# Antibody substitutions against a Methermicoccus shengliensis desulfoferrodoxin-domain protein

The target is the desulfoferrodoxin ferrous iron-binding domain-containing protein of Methermicoccus shengliensis.

Target sequence: MVDAVLKKVNRPTGELNDFQKKHIPVIDAPERVRADEAFEVSVTVGEWVKHPNELGHFIEWIELYCGDVLLTRADLGPVLADPKVVFRIRLDESGTLRAVAKCNLHGVWESTKEIAVE

Starting Fv, numbered sequentially along each chain: VH: EVQLVESGGGLVKPGGSLRLSCAASGFTVSEYIMNWVRQAPGKGLEWVGRITHKLVVDPTDYAAPVKGRFTISRDDSKNTLYLQMNSLKSEDTAVYYCTTLYDSDSSYNSFDYWGQGTLVTVSS VL: QSVLTQPPSVSGAPGQRVTISCTGSSSNIGRGYVVYWYQQLPGTAPKLIIYGNNKRPSGVPDRFSASKSGPSASLAITGLQAEDEADYYCQSRDTRSSDLNVFGTGTKVTVL

Predicted complex (target, then binder):
């Protein structure tokens, strides 16, 4: 059962409203990279519409995947850690970067970005 | 004025089902987090589950003892929150409250509203 | 089976100060999760008296105060009055539980 093991992830499409814009993680990464050469990926929640960062309302963590493979995760403390993280990674095959973030009140949100590896 | 009124409690046999209602006025329930909290007679408070903003996919979360047996829903046209309780057990006997628990909107300094509760007794 | 432990009872004479501990761990309060406090008068629904670790909602007297240190929190009632006789619960969240909200075990305050 999905609720017993995994929660559904919010990935709205089309024209977004402000509630959705404050939760969708935004991936900033190169379109193309060289195989096995390190590069930076930044992930920001609240890039388009600012997300609260308060003791009772904040972003708990940000994860970065390539396809289904978890690459890295940052756990964020409330208030003192803004929901923007820069990850330094390397890839050996082209794929889909997936950023996943959790709001303590409003569930788990995801976005994707294609990346080519030469 | 914000008001929450629970109803639907009563006596039910183990294995039975019951649906609780929480009629709300003074705010739009679908835009806020709404919770169910229960209290067994002579015992402490226990969180049951919640439903969050209408725009969130899979908006419900449940405590482990009720997961798979209880379902939280709402009817936006009636501004009413529901708790569907199935496969009831004696340990589900409690007063059930609907409540906001916490203000998730910066427009409210403390968004703390509770109903007066409705008693559910599960007994053979 | 609450992960937030409170003394079962505390008591004080009118005018005295009482404190109520809420002992958690690194998976809840010690992780930096916020603490709320609720008062429950006999036969009534709970009422929020502290949010954001140490803030009072409008209408809650300033003789109620709270603090948080490491994995523990504390509620203090100064100038104890007869109407303060109630059950008190802390509430937070725990990362090791699927429960998004966890209440403490509860403390009965008795005014002597």
């Amino acid at each position: 059962m999905v609720d017993a093991v995994l929660k559904k992830v919010n990935r709205p499409t089309g024209e977004l409203n402000d509630f959705q814009k404050k939760h969708i993680p935004v991936i900033d990464a190169p379109e193309r990279v060289r195989a096995d050469e390190a590069f930076e990926v930044s992930v920001t929640v609240g890039e388009w519409v600012k997300h609260p960062n308060e003791l009772g309302h904040f972003i708990e963590w940000i994860e970065l995947y390539c396809g289904d493979v978890l690459l890295t995760r940052a756990d964020l403390g409330p208030v003192l850690a803004d929901p923007k993280v820069v990850f330094r990674i390397r890839l050996d095959e082209s794929g889909t970067l997936r950023a996943v973030a959790k709001c303590n009140l409003h569930g788990v949100w995801e976005s994707t970005k294609e990346i080519a590896v030469e | 004025e914000v008001q929450l009124v629970e109803s639907g409690g009563g006596l039910v046999k183990p294995g039975g089902s019951l649906r609780l209602s929480c009629a709300a006025s003074g705010f739009t329930v679908s835009e806020y987090i709404m919770n169910w909290v229960r209290q067994a007679p002579g015992k402490g408070l226990e969180w049951v589950g919640r439903i969050t903003h209408k725009l969130v996919v899979d908006p419900t979360d449940y405590a482990a003892p009720v997961k798979g047996r209880f379902t939280i829903s709402r009817d936006d046209s009636k501004n009413t929150l529901y708790l569907q309780m199935n496969s009831l057990k004696s340990e589900d006997t409690a007063v059930y409250y609907c409540t906001t628990l916490y203000d998730s909107d910066s427009s409210y300094n403390s968004f703390d509203y509770w109903g007066q509760g409705t008693l559910v007794t599960v007994s053979s | 089976q609450s992960v937030l432990t409170q003394p079962p009872s505390v008591s004080g004479a009118p005018g005295q100060r009482v404190t109520i501990s809420c002992t958690g761990s690194s998976s809840n309060i010690g992780r930096g999760y916020v603490v709320y406090w609720y008062q429950q008068l006999p036969g009534t629904a709970p009422k929020l008296i502290i949010y954001g670790n140490n803030k009072r909602p409008s209408g809650v007297p300033d003789r109620f105060s709270a603090s948080k240190s490491g994995p523990s929190a504390s509620l203090a009632i100064t100038g104890l009055q007869a109407e303060d006789e109630a059950d008190y619960y802390c509430q937070s969240r725990d990362t090791r539980s699927s429960d998004l909200n966890v209440f403490g075990t509860g403390t009965k305050v008795t005014v002597l």

All structures and binding changes here are computed predictions, not measurements.

## VH: V to L at position 57 and Y to S at position 102

Q: True or false: V to L at VH position 57 plus Y to S at VH position 102 would favor binding over the starting design.

A: False; predicted binding is far worse, so the starting design remains the template, the best design so far. VH V57 in CDR-H2 rests against target K8 and N10 and hydrogen-bonds to N10 through its backbone, while VH Y102 in CDR-H3 has no lasting target contact. The mutant cannot be placed reliably, and either substitution could be responsible.

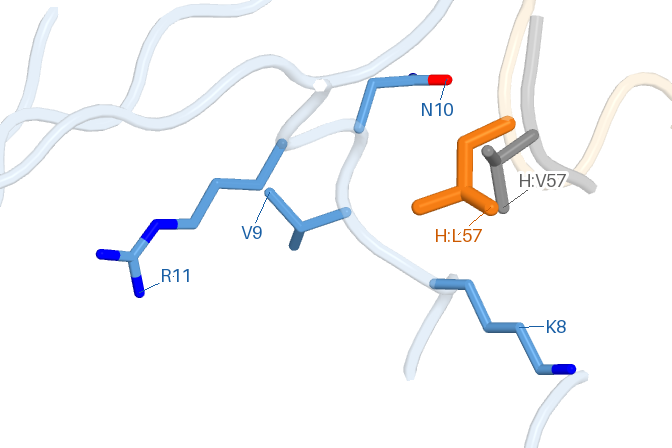
V to L at VH position 57, overlaid on the earlier pose near target K8, V9, N10 and R11, with the old side chain gray, the new one orange and the target blue. Dashes in these pictures mark polar contacts in a single prediction; the text counts only contacts that most of the models share.

## VH: I to F at position 33 and T to F at position 52

Q: If you tried I to F at VH position 33 with T to F at VH position 52, what would you anticipate?

A: A steep predicted decline, and the template stays. VH I33 in CDR-H1 packs against target L105, and VH T52 in CDR-H2 hydrogen-bonds to that residue's backbone. Phenylalanines add bulk and remove the threonine hydroxyl, which may explain why no dependable pose emerges.

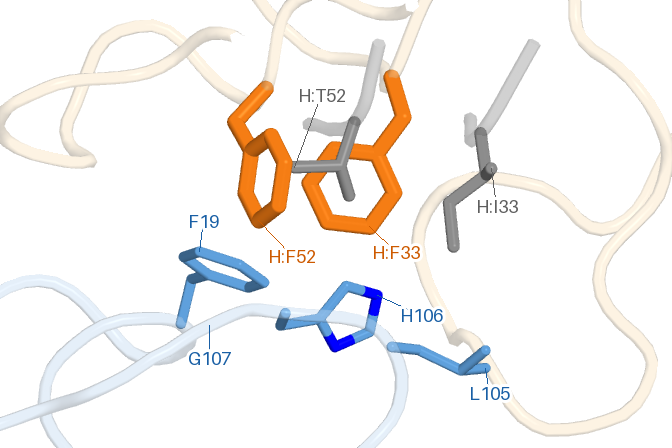
I to F at VH position 33 and T to F at VH position 52, with target F19, L105, H106 and G107.

## VH: V to N at position 56

Q: Tell me whether V to N at VH position 56 affects binding.

A: It seems to: modelled binding weakens sharply, and the mutant is dropped. VH V56 nestles against target F19 and H106. With asparagine the pose becomes uncertain, suggesting that these rings prefer a nonpolar neighbor.

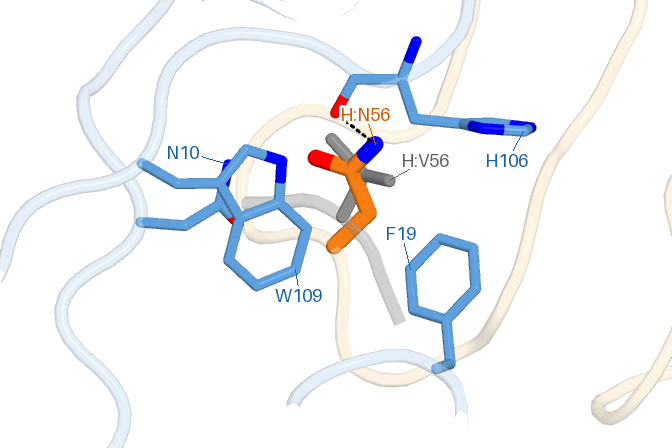
V to N at VH position 56, with target N10, F19, H106 and W109.

## VH: T to H at position 52

Q: Is T to H at VH position 52 something I'd regret ordering?

A: Probably; predicted binding is much worse, so threonine stays. The template's hydrogen bond to the target L105 backbone gives way to an unresolved pose. Histidine can form hydrogen bonds too, but a ring may simply be too large here.

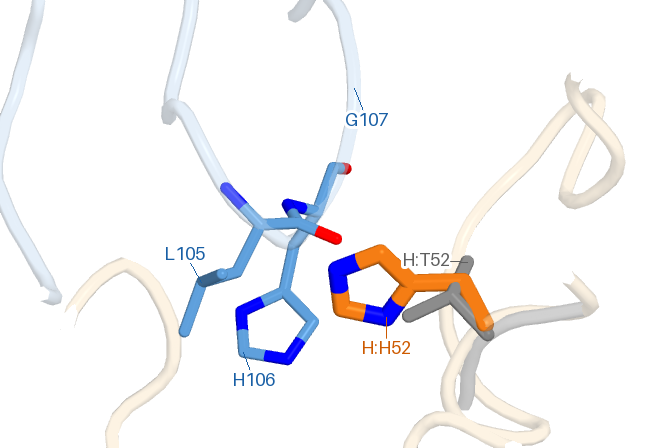
T to H at VH position 52, overlaid on the earlier pose near target L105, H106 and G107.

## VH: H to M at position 53

Q: True or false: relative to the template, H to M at VH position 53 would favor binding.

A: False; it is predicted to disfavor binding strongly and is discarded. VH H53 in CDR-H2 lies against target F19. Flexible methionine yields no trustworthy pose, perhaps because it lacks histidine's compact, polar ring.

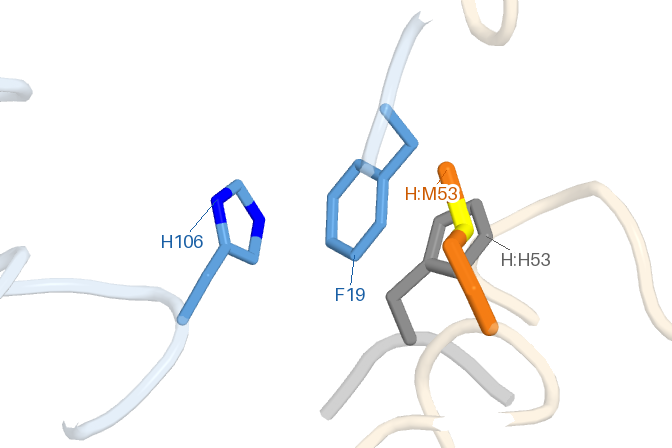
H to M at VH position 53, with target F19 and H106.

## VH: L to M at position 55

Q: What would you anticipate from L to M at VH position 55?

A: Essentially no change in predicted binding, so the template stands. VH L55 in CDR-H2 packs against target F19. Methionine, similarly nonpolar, keeps that contact and also reaches target Q20, with no evident benefit.

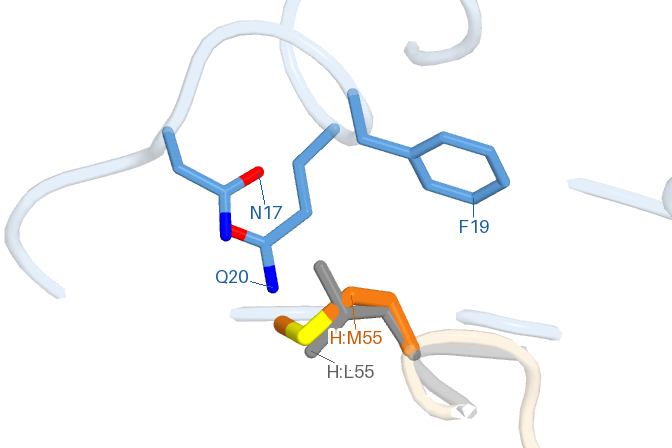
L to M at VH position 55, with target N17, F19 and Q20.

## VH: D to Y at position 58

Q: Tell me whether D to Y at VH position 58 affects binding.

A: It seems to: computed binding falls steeply, and aspartate is retained. VH D58 sits against target K8, and the tyrosine mutant finds no convincing pose. A small, negative side chain plausibly suits the positive lysine better than a large neutral ring does.

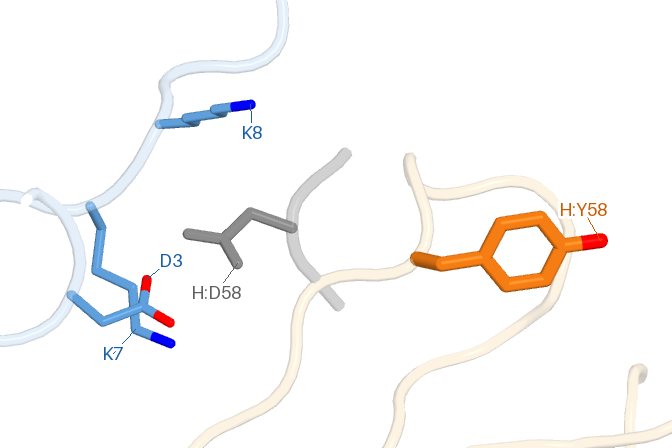
D to Y at VH position 58, overlaid on the earlier pose near target D3, K7 and K8.

## VH: V to H at position 57

Q: Would I regret ordering V to H at VH position 57?

A: Probably; expected binding is far worse, and the template is unchanged. Valine fits against target K8 and N10, whereas histidine leaves the pose in doubt. Together with the earlier leucine double mutant, this suggests little room for larger side chains.

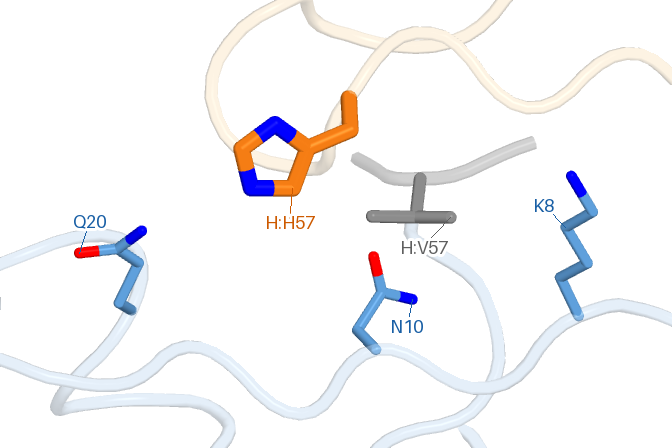
V to H at VH position 57, overlaid on the earlier pose near target K8, N10 and Q20.

## VH: S to T at position 104; VL: G to N at position 52

Q: True or false: S to T at VH position 104 plus G to N at VL position 52 would favor binding.

A: False; predicted binding is about the same, and neither is kept. VH S104 in CDR-H3 grazes target H57 and L105, and threonine adds only faint contact with target E54 and G56. In CDR-L2, VL N52 packs against target L55, which glycine merely brushes. These modest additions appear to count for little.

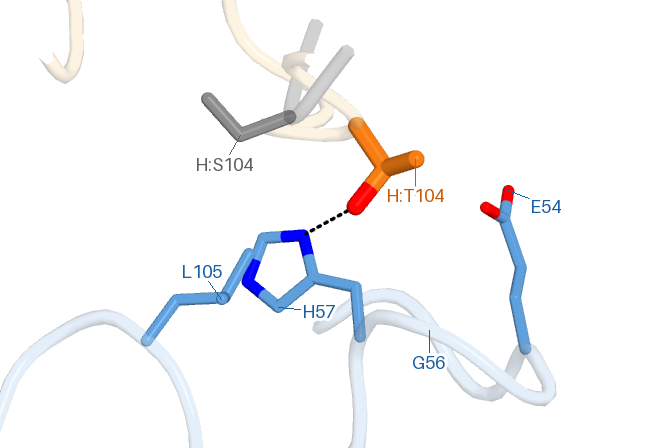
S to T at VH position 104, with target E54, G56, H57 and L105.

## VH: L to D at position 55

Q: If you tried L to D at VH position 55, what would you anticipate?

A: A large predicted improvement, making this mutant the new template. Aspartate preserves leucine's contact with target F19 and adds a hydrogen bond to target N17. Its carboxylate is a good acceptor for an asparagine amide, something neither leucine nor methionine offers, and this likely explains the gain.

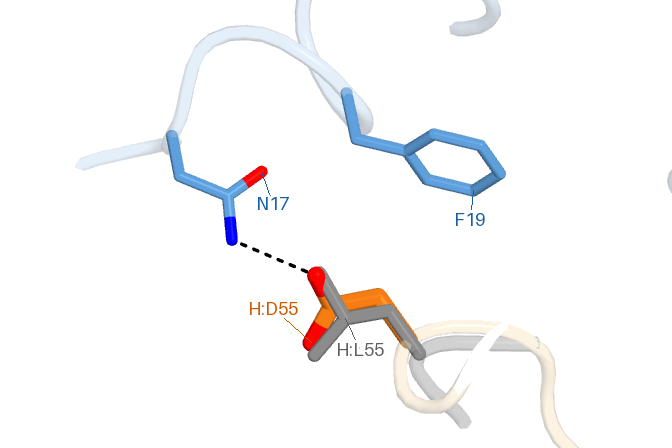
L to D at VH position 55, with target N17 and F19.

## VH: D to Y at position 55

Q: Tell me whether D to Y at VH position 55 affects binding.

A: It seems to: modelled binding weakens, so aspartate stays. Tyrosine lies against both target N17 and F19 but loses the hydrogen bond to N17. That polar link apparently matters more than added surface.

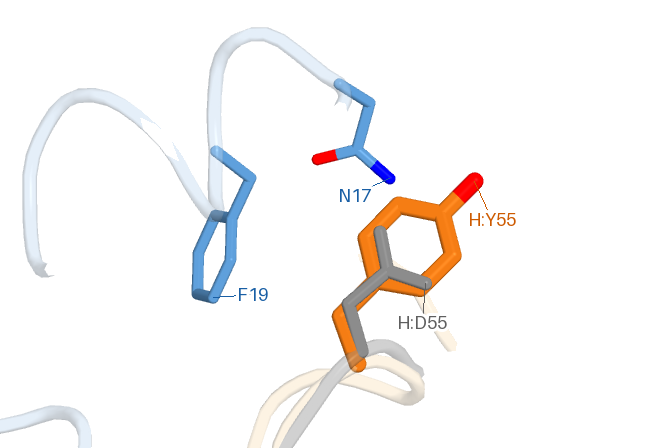
D to Y at VH position 55, with target N17 and F19.

## VL: R to Y at position 93

Q: Is R to Y at VL position 93 something I'd regret ordering?

A: Probably; predicted binding gets worse, and the template holds. VL R93 in CDR-L3 forms a salt bridge with target E60, though it sits near the like-charged target K102. Tyrosine hydrogen-bonds to E60 and packs against it and target N104. Elsewhere, VH R50 gains a bond to the target N104 backbone and packing against target L105, and VL Y33 meets target P78. These gains seemingly fail to repay the lost salt bridge.

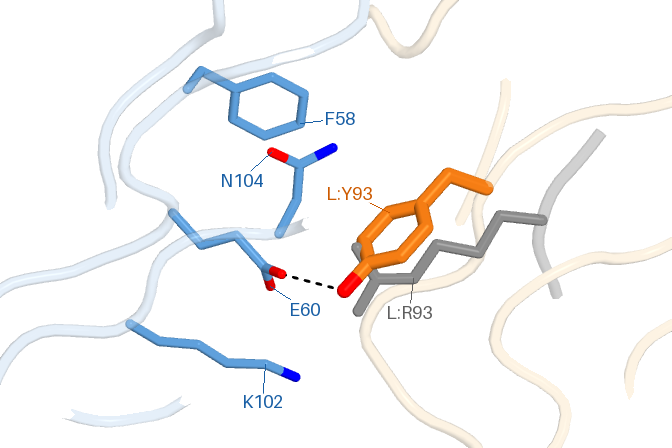
R to Y at VL position 93, with target F58, E60, K102 and N104.

## VH: I to W at position 33; VL: V to F at position 34

Q: True or false: I to W at VH position 33 plus V to F at VL position 34 would favor binding.

A: False; computed binding is far worse, and both are dropped. VH W33 still meets target L105, but the pose moves, and VL F34 in CDR-L1 loses valine's contact with target L55. Added bulk may displace the antibody, though neither substitution can be singled out.

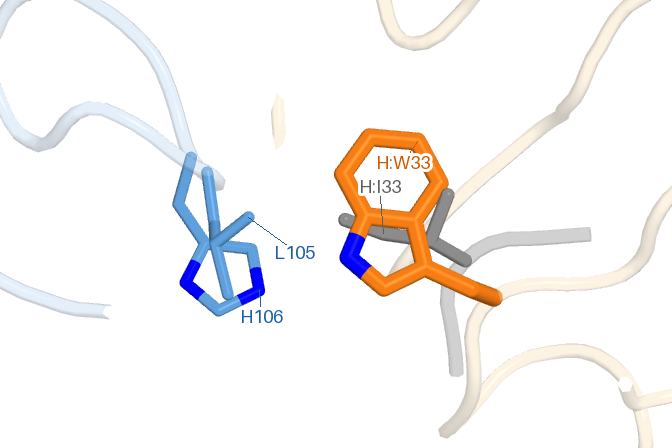
I to W at VH position 33, with target L105 and H106.

## VH: H to Y at position 53

Q: What would you anticipate from H to Y at VH position 53?

A: A large predicted decline, so histidine remains. Histidine packs against target F19, while the tyrosine mutant has no well-defined pose. Since methionine also fares badly, the site may need histidine's particular size and polarity, beyond just an aromatic ring.

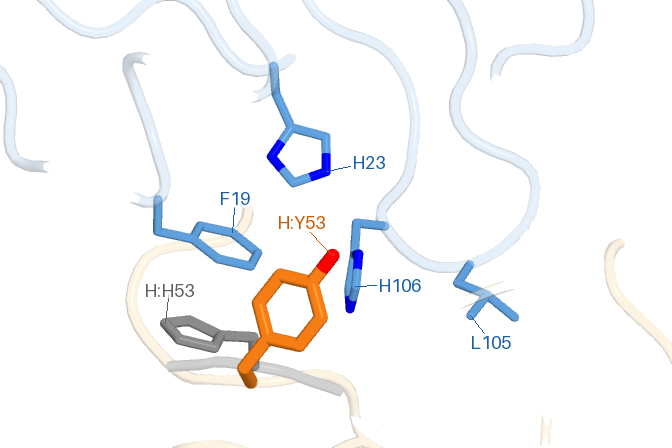
H to Y at VH position 53, overlaid on the earlier pose near target F19, H23, L105 and H106.

## VH: I to T at position 33; VL: R to Q at position 93

Q: Tell me whether I to T at VH position 33 with R to Q at VL position 93 affects binding.

A: It seems to: predicted binding improves, and this becomes the template. VH T33 gives up isoleucine's packing against target L105 and only skims target H106. VL Q93 trades the salt bridge to target E60 for hydrogen bonds to the side chain and backbone of target N104, leaving no positive charge beside target K102. VH R50 now bonds to the target L105 backbone, and VL R31 to the backbone at target E60 and L76. Glutamine's amide may compensate for the salt bridge better than tyrosine does, but its contribution is not isolated.

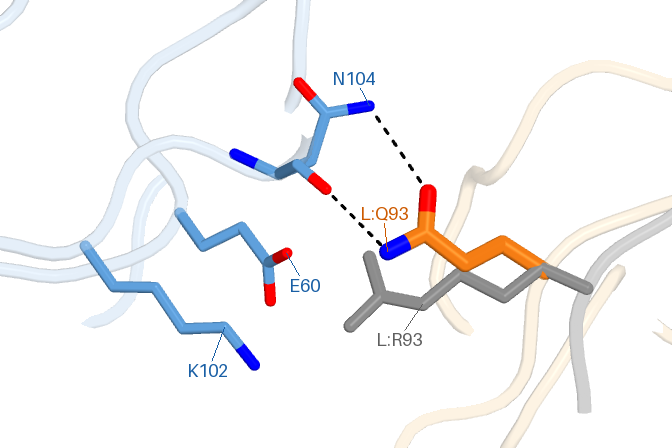
R to Q at VL position 93, with target E60, K102 and N104.

## VH: S to D at position 107; VL: Q to Y at position 93

Q: Would I regret ordering S to D at VH position 107 with Q to Y at VL position 93?

A: Probably; expected binding gets worse, so the template is kept. VH position 107 in CDR-H3 makes no stable target contact either way. VL Y93 again bonds to target E60 and merely packs against target N104, losing glutamine's hydrogen bonds. VH R50 switches its bond from the target L105 backbone to that of N104, VH T52 bonds to the L105 backbone, and VL R31 swaps its backbone bonds for a salt bridge with target D75. Tyrosine is the likelier cause, given its earlier showing alone.

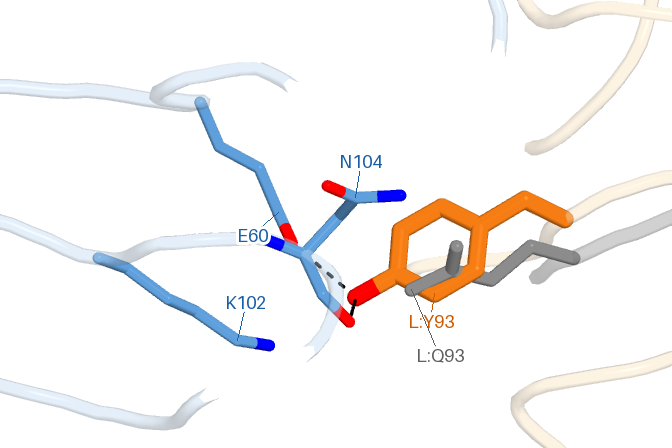
Q to Y at VL position 93, with target E60, K102 and N104.

## VH: T to I at position 33 and T to D at position 52

Q: True or false: T to I at VH position 33 plus T to D at VH position 52 would favor binding.

A: True; predicted binding improves, and both are adopted. The restored VH I33 packs against target L105 and H106. VH T52 only brushes those residues in this template, whereas D52 hydrogen-bonds to H106 and rests against it, plausibly fitting where rings do not. VH D58 gains a backbone bond to target K8, while VH V56 loses contact with target H106. VL R31 exchanges its backbone bonds for a salt bridge with target E60, near the like-charged target R73. The two substitutions' shares cannot be separated.

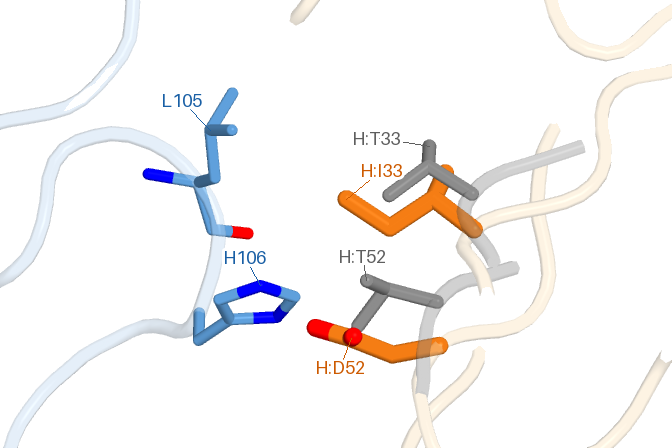
T to D at VH position 52 and T to I at VH position 33, with target L105 and H106.

## What this target wants from a binder

The best design overall carries T to D at VH position 52, L to D at VH position 55 and R to Q at VL position 93. It is predicted to bind far better than the starting design, with a confidently modelled interface.

Final sequence: VH: EVQLVESGGGLVKPGGSLRLSCAASGFTVSEYIMNWVRQAPGKGLEWVGRIDHKDVVDPTDYAAPVKGRFTISRDDSKNTLYLQMNSLKSEDTAVYYCTTLYDSDSSYNSFDYWGQGTLVTVSS VL: QSVLTQPPSVSGAPGQRVTISCTGSSSNIGRGYVVYWYQQLPGTAPKLIIYGNNKRPSGVPDRFSASKSGPSASLAITGLQAEDEADYYCQSQDTRSSDLNVFGTGTKVTVL

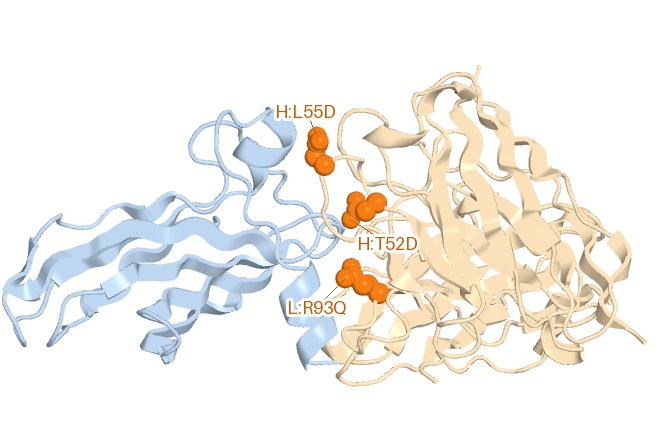
The whole final complex, with the target pale blue, the binder pale orange and side chains that differ from the start as orange spheres.

The predictions favor an interface built around CDR-H2. Target F19 is met by VH H53, nonpolar V56 and D55, whose added hydrogen bond to target N17 accompanies the clearest single-substitution gain. Compact VH V57 and acidic D58 suit the target K8 and N10 region, with framework VH T60 bonding to K8 through its backbone and VH D61 forming a salt bridge with it.

Along the target loop from N104 to H106, the favored combination is an amide at VL 93, aliphatic VH I33, a short hydrogen-bonding aspartate at VH 52, and VH R50 reaching the backbone. In CDR-L1, VL R31 and Y33 engage target E60, Y33 also covers target F58, and small VL V34 lies against target L55.

The predictions disfavor histidine at VH 52 or 57, methionine or tyrosine at VH 53, asparagine at VH 56, and tyrosine at VH 55, VH 58 or VL 93. Aromatics at VH 33 and VL 34 also look risky, though they appear only in double mutants. Overall, this target seems to reward well-placed hydrogen bonds from modest side chains over added bulk.